# Mutating an antibody Fv against a PBP domain-containing protein

The target was a PBP domain-containing protein from a Chitinophagaceae bacterium.

Target sequence: MKNFLLPILFLLSITVYSQNSELTVIGNKKGVPAQLSTSNLKSIFMGNQPKWSDGSKVIIAMMKFTTDGGKNTCSKLYQKSTTDVTKHWLTVSMKGVIDAPVFFNTAAELQNFVANTAGAIGVFDGTVTASTAKTVLIDGKTSF

Starting Fv, with VH and VL each numbered sequentially: VH: QVQLQESGPGLVKPSQTLSLTCSFSGFLFDEPFMFIGWIRQPSGKGLEWLAYIYAEGYKNYNPSLKSRLTISKDTSKNQVSLKITSVTAADTAVYFCARGIGFYADYWGQGTLVTVSS VL: DIQMTQSTSSLSASVGDRVTITCRASQRIGKRLAWYQQKPGKAVKLLIYYASKLQSGVPSRFSGSGSGTDYTLTISSLQQEDFATYFCQQSYDYPWTFGQGTKLEIK

All structures and binding effects described here were inferred by computation rather than measured.

## VH Asp30Phe + VH Tyr58Phe

The variant VH Asp30Phe + VH Tyr58Phe was predicted to bind more weakly than the starting Fv, which remained the parent sequence. In CDR-H1, VH Asp30 had formed a salt bridge with target Lys64, whereas the phenylalanine lay against target Thr66. In CDR-H2, removing the hydroxyl of VH Tyr58 preserved packing against target Lys87 but not Leu90. Either loss could have contributed.

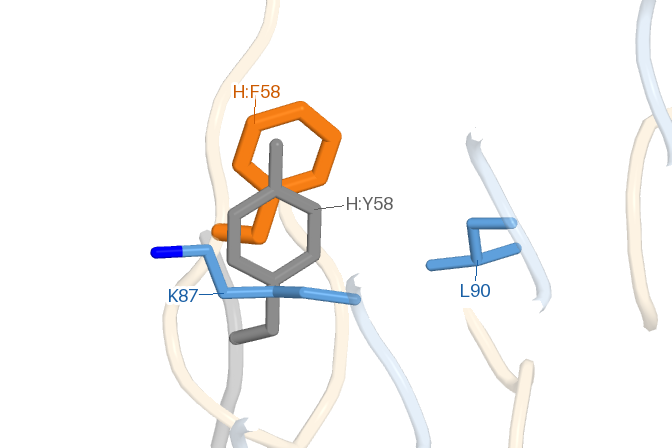
VH Tyr58Phe beside target Lys87 and Leu90, with the old side chain in gray, the new one in orange and target residues in blue. Throughout, dashed lines are the polar contacts of just the one model drawn; some don't hold up in repeat predictions, and the text doesn't count them.

## VH Phe33Leu + VH Gly102Lys

Predicted affinity increased greatly with VH Phe33Leu + VH Gly102Lys, and this variant became the parent sequence. VH Phe33 had spread across target Thr86, Trp89, Leu90, Ala100, Pro101 and Phe103; the smaller leucine kept Thr86, Leu90 and Phe103. In CDR-H3, VH Gly102 had only grazed target Leu90, and the lysine extended this light contact to Ser93 and Ala100. VH Glu31 also gained packing against target Lys64.

Leucine may have fitted the largely hydrophobic patch more comfortably despite touching less of it, and replacing glycine may have steadied CDR-H3. Neither mutation could be credited alone.

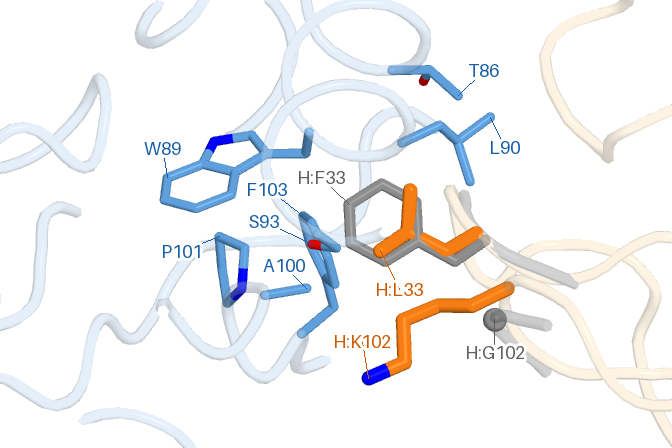
VH Phe33Leu + VH Gly102Lys with target Thr86, Trp89, Leu90, Ser93, Ala100, Pro101 and Phe103.

## VH Lys102Gly + VL Asp93Ser

VH Lys102Gly + VL Asp93Ser underperformed the parent sequence in silico and was dropped. In CDR-L3, VL Asp93 had made a salt bridge with target Lys95, but the neutral serine merely brushed Met94 and Lys95. VH Gly102 retained only a faint contact with target Leu90, and VH Leu33 lost its packing against target Thr86 and Phe103. A new backbone hydrogen bond between VL Tyr92 and target Lys95 apparently did not make up for these losses.

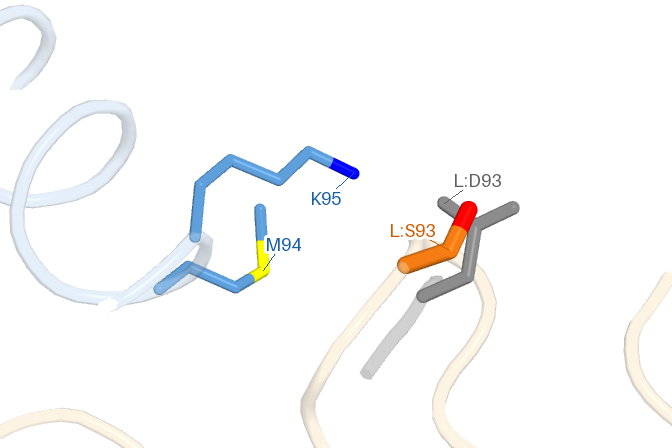
VL Asp93Ser with target Met94 and Lys95.

## VH Asp30Trp + VL Tyr94Leu

With VH Asp30Trp + VL Tyr94Leu, predicted binding was much weaker, so the parent sequence stood. VH Asp30 had both packed against target Lys64 and paired with its charge, while tryptophan only skimmed target Thr66. In CDR-L3, VL Leu94 contacted target Met94 just as the tyrosine had. The lost salt bridge was therefore the likelier cause, although the VL mutation may have added to the cost.

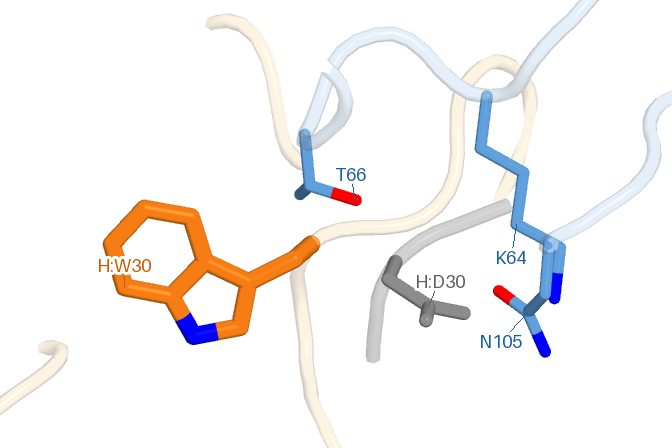
VH Asp30Trp with target Lys64, Thr66 and Asn105.

## VH Ile101Leu + VL Asp93Glu

VH Ile101Leu + VL Asp93Glu was expected to enhance affinity, and both mutations were carried forward. Neither isoleucine nor leucine at VH position 101, in CDR-H3, touched the target consistently. VL Glu93 preserved the salt bridge with target Lys95, and nearby VL Trp96 gained packing against target Met94. Glutamate's extra methylene may have let the loop settle while keeping the charges paired, but an indirect effect of VH Leu101 was also possible.

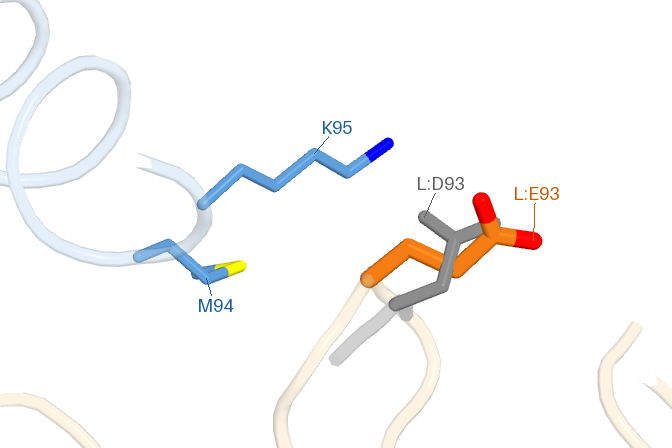
VL Asp93Glu with target Met94 and Lys95.

## VH Leu33Phe + VH Lys102Gly

The double reversion VH Leu33Phe + VH Lys102Gly was predicted to bind far more weakly than the parent sequence and was discarded. Phenylalanine added target Ala100 and Pro101 to the leucine's contacts with Thr86, Trp89, Leu90 and Phe103, while glycine gave up the lysine's glancing contacts. Packing also disappeared between VH Glu31 and target Lys64, and between VL Arg32 and target Lys95.

The leucine and lysine pair was thus favored in a second background. Once again, a side chain touching more of the target did not mean a better design.

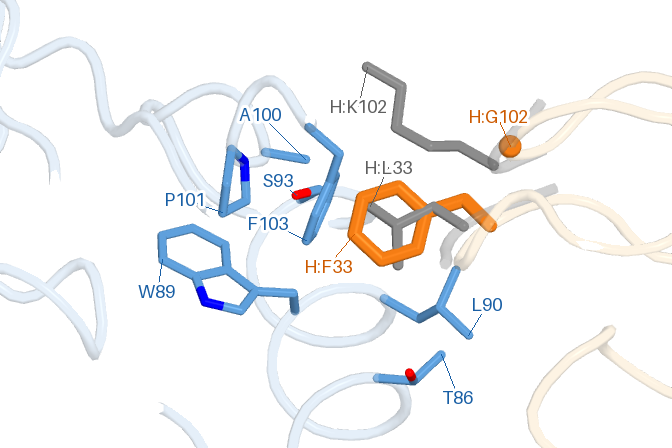
VH Leu33Phe + VH Lys102Gly with target Thr86, Trp89, Leu90, Ser93, Ala100, Pro101 and Phe103.

## VH Pro32Phe + VL Arg32Gln

Predicted affinity decreased sharply with VH Pro32Phe + VL Arg32Gln, and neither mutation was kept. VH Pro32 had rested against target Lys64, Phe65 and Phe103. Phenylalanine exchanged Lys64 for Trp89 and Ala100, while neighboring VH Asp30 and Glu31 stopped packing against target Lys64 and the glutamate lost its salt bridge. Replacing the rigid proline may have reshaped CDR-H1.

In CDR-L1, VL Arg32 had hydrogen-bonded to the target backbone at Met94, Lys95 and Gly96. The shorter glutamine bonded to the backbone at Ser93 and Met94 and no longer packed against Lys95. VH Tyr58 gained a contact with target Thr86, seemingly too little to compensate.

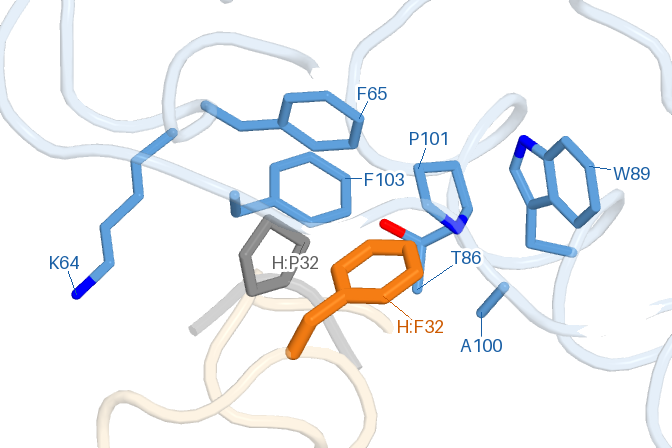
VH Pro32Phe with target residues including Lys64, Phe65, Trp89, Ala100 and Phe103.

## VH Glu31Arg + VL Tyr94Asp

VH Glu31Arg + VL Tyr94Asp underperformed by a wide margin in silico, leaving the parent sequence unchanged. VH Glu31 had formed a salt bridge with target Lys64, and VL Tyr94 had lain against target Met94. The variant could not be placed reliably on the target, so its contacts were unknown. On chemical grounds, arginine could have repelled the lysine, and aspartate would have been a poor partner for the nonpolar methionine.

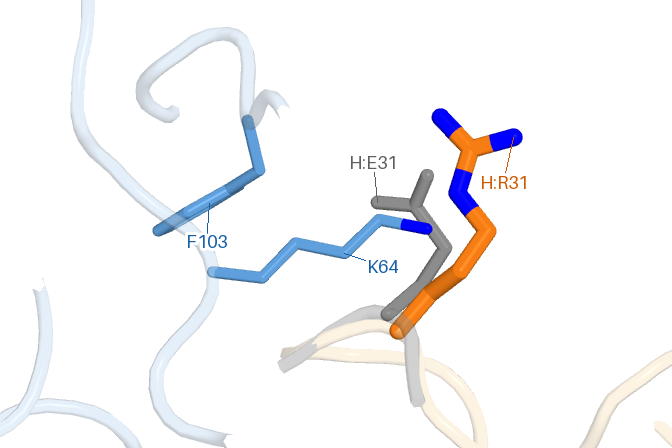
VH Glu31Arg with target Lys64 and Phe103.

## VH Gly57Asp + VL Tyr94Asn

The variant VH Gly57Asp + VL Tyr94Asn was predicted to bind more tightly and became the new parent sequence. VH Gly57, in CDR-H2, had grazed target Thr83, and VL Tyr94 had packed against target Met94, but neither replacement made a lasting target contact. VH Lys102 now packed against target Leu90. Meanwhile, VH Leu33 lost target Phe103, and VL Arg32 lost its packing against target Lys95 and its hydrogen bond to the Gly96 backbone.

These contacts did not readily explain the gain. They did suggest that an aromatic ring at VL position 94 was dispensable here.

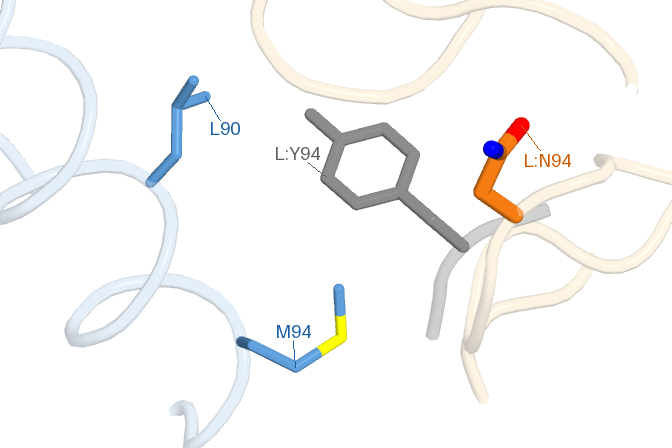
VL Tyr94Asn with target Leu90 and Met94.

## VH Pro32Asp + VL Tyr50Trp

VH Pro32Asp + VL Tyr50Trp was expected to reduce affinity greatly and was set aside. VH Pro32 had sat against target Phe65 and Phe103, whereas VL Tyr50, in CDR-L2, had scarcely reached target Gly96. No dependable bound structure emerged for the variant. Placing a carboxylate against aromatic rings was a plausible cost, though the bulkier tryptophan could also have interfered.

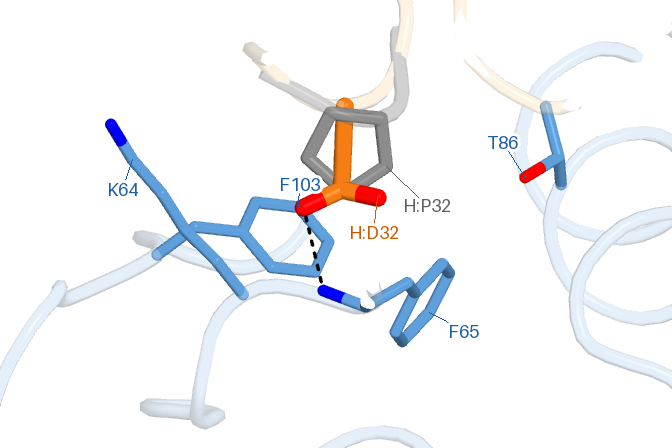
VH Pro32Asp with target Lys64, Phe65, Thr86 and Phe103.

## VH Tyr54Asp + VH Phe103Trp

Predicted binding was far weaker for VH Tyr54Asp + VH Phe103Trp, and the parent sequence was retained. VH Tyr54 in CDR-H2 and VH Phe103 in CDR-H3 had both covered target Leu90, with the phenylalanine also contacting Ser93 and Met94 along the same helix. The variant's placement was too uncertain to assign contacts. Aspartate may have removed hydrophobic cover, and tryptophan may have crowded the helix.

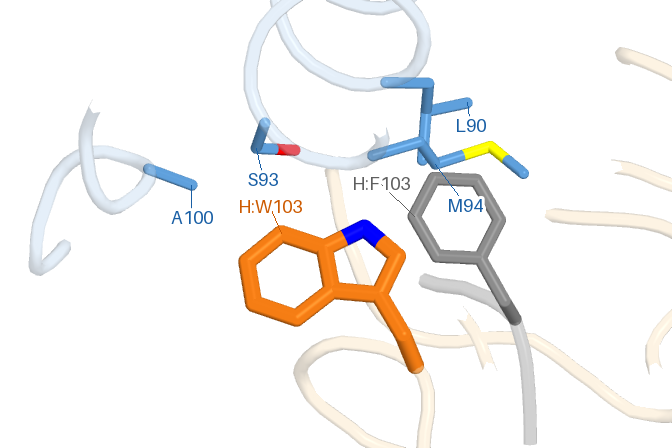
VH Phe103Trp with target Leu90, Ser93, Met94 and Ala100.

## VH Asp30Gly + VL Tyr92Leu

With VH Asp30Gly + VL Tyr92Leu, predicted affinity decreased steeply, and the variant was dropped. Glycine lost the aspartate's packing and salt bridge with target Lys64, leaving only a faint contact. In CDR-L3, VL Leu92 brushed target Met94 as the tyrosine had, while VL Arg32 lost a hydrogen bond to the backbone of target Ser93.

Large and small replacements for VH Asp30 had now all accompanied weaker predicted binding. This pointed to the missing charge, although each had come with a second mutation.

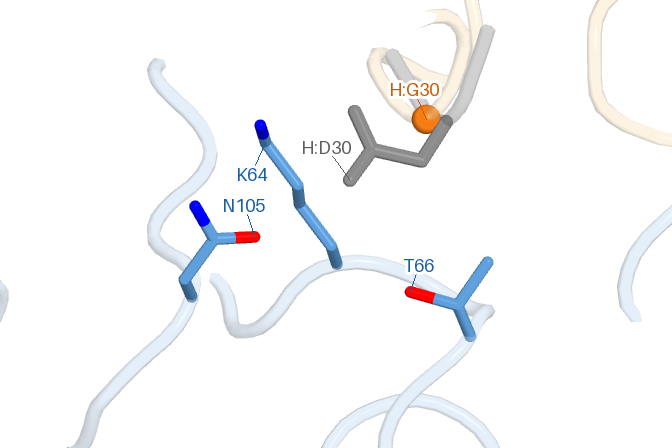
VH Asp30Gly with target Lys64, Thr66 and Asn105.

## VH Tyr54Asn + VL Tyr92Phe

VH Tyr54Asn + VL Tyr92Phe greatly underperformed the parent sequence in silico and was not adopted. VH Tyr54 had packed against target Leu90, while VL Tyr92 had only skimmed target Met94. The new complex could not be modelled with confidence. Because the VL mutation merely removed a hydroxyl from a marginal contact, loss of the VH ring seemed the likelier cause, consistent with the earlier aspartate variant at that position.

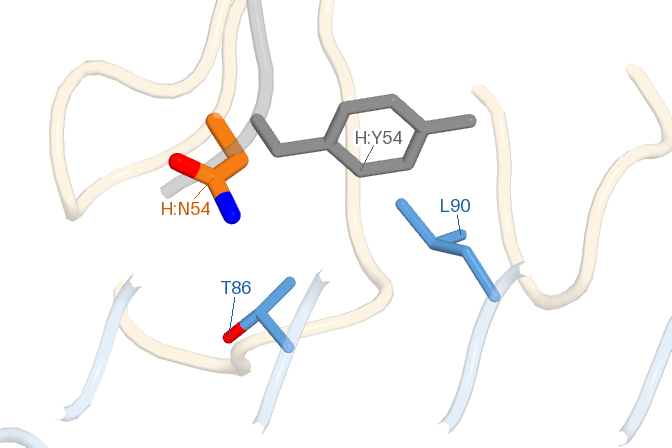
VH Tyr54Asn with target Thr86 and Leu90.

## VH Pro32Trp + VH Tyr58Glu

VH Pro32Trp + VH Tyr58Glu was predicted to bind much more weakly, so neither mutation was carried forward. The proline had contacted target Phe65 and Phe103, and the tyrosine had lain against target Lys87 and Leu90. With no reliable arrangement for the variant, any explanation was tentative. Tryptophan may have distorted CDR-H1, and glutamate, though able in principle to pair with a lysine, lacked the ring's packing surface.

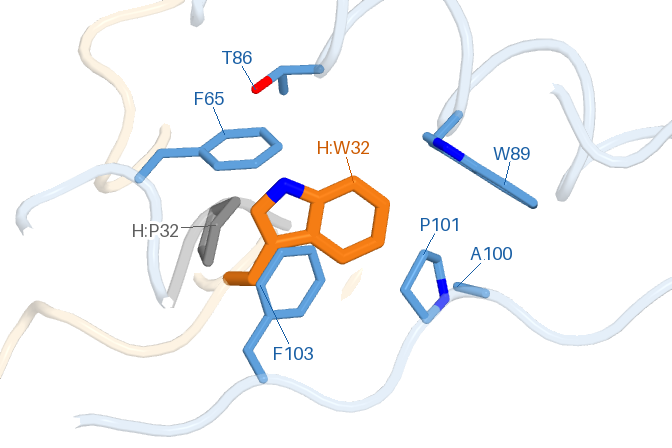
VH Pro32Trp with target Phe65, Thr86, Trp89, Ala100, Pro101 and Phe103.

## The resulting design and what the predictions favored

The best design came from the VH Gly57Asp + VL Tyr94Asn step and was predicted to bind far more tightly than the starting Fv, through a confidently modelled interface. In all, it carried VH Phe33Leu + VH Gly57Asp + VH Ile101Leu + VH Gly102Lys + VL Asp93Glu + VL Tyr94Asn.

Final sequence: VH: QVQLQESGPGLVKPSQTLSLTCSFSGFLFDEPLMFIGWIRQPSGKGLEWLAYIYAEDYKNYNPSLKSRLTISKDTSKNQVSLKITSVTAADTAVYFCARGLKFYADYWGQGTLVTVSS VL: DIQMTQSTSSLSASVGDRVTITCRASQRIGKRLAWYQQKPGKAVKLLIYYASKLQSGVPSRFSGSGSGTDYTLTISSLQQEDFATYFCQQSYENPWTFGQGTKLEIK

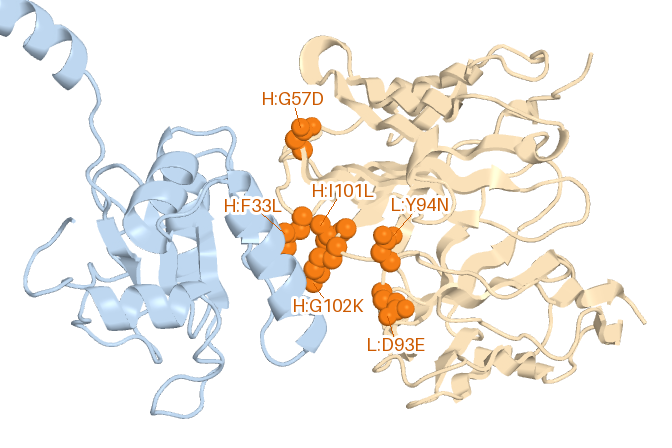
The whole final complex, with the target in pale blue, the binder in pale orange and side chains that differ from the start as orange spheres.

Because mutations came in pairs, preferences at single positions remained inferences. The predictions favored acidic side chains facing two target lysines: VH Asp30 and Glu31 at Lys64, and VL Glu93 near Lys95, although that last salt bridge was not among the final model's contacts. They also favored hydrophobic cover for the target helix around Leu90 and Met94, supplied by aromatic VH Tyr54, Tyr58 and Phe103, and by VH Leu33 in combination with VH Lys102.

Compact VH Pro32 suited target Phe65 and Phe103, and VL Arg32 donated hydrogen bonds to the target backbone at Ser93 and Met94. VH Glu56 hydrogen-bonded to target Thr82 and Thr83 but was never varied. The predictions argued against removing or reversing the CDR-H1 negative charges, replacing VH Pro32 with a bulky or charged residue, trading the CDR-H2 tyrosines for smaller polar or acidic side chains, and enlarging a side chain simply to touch more of the target.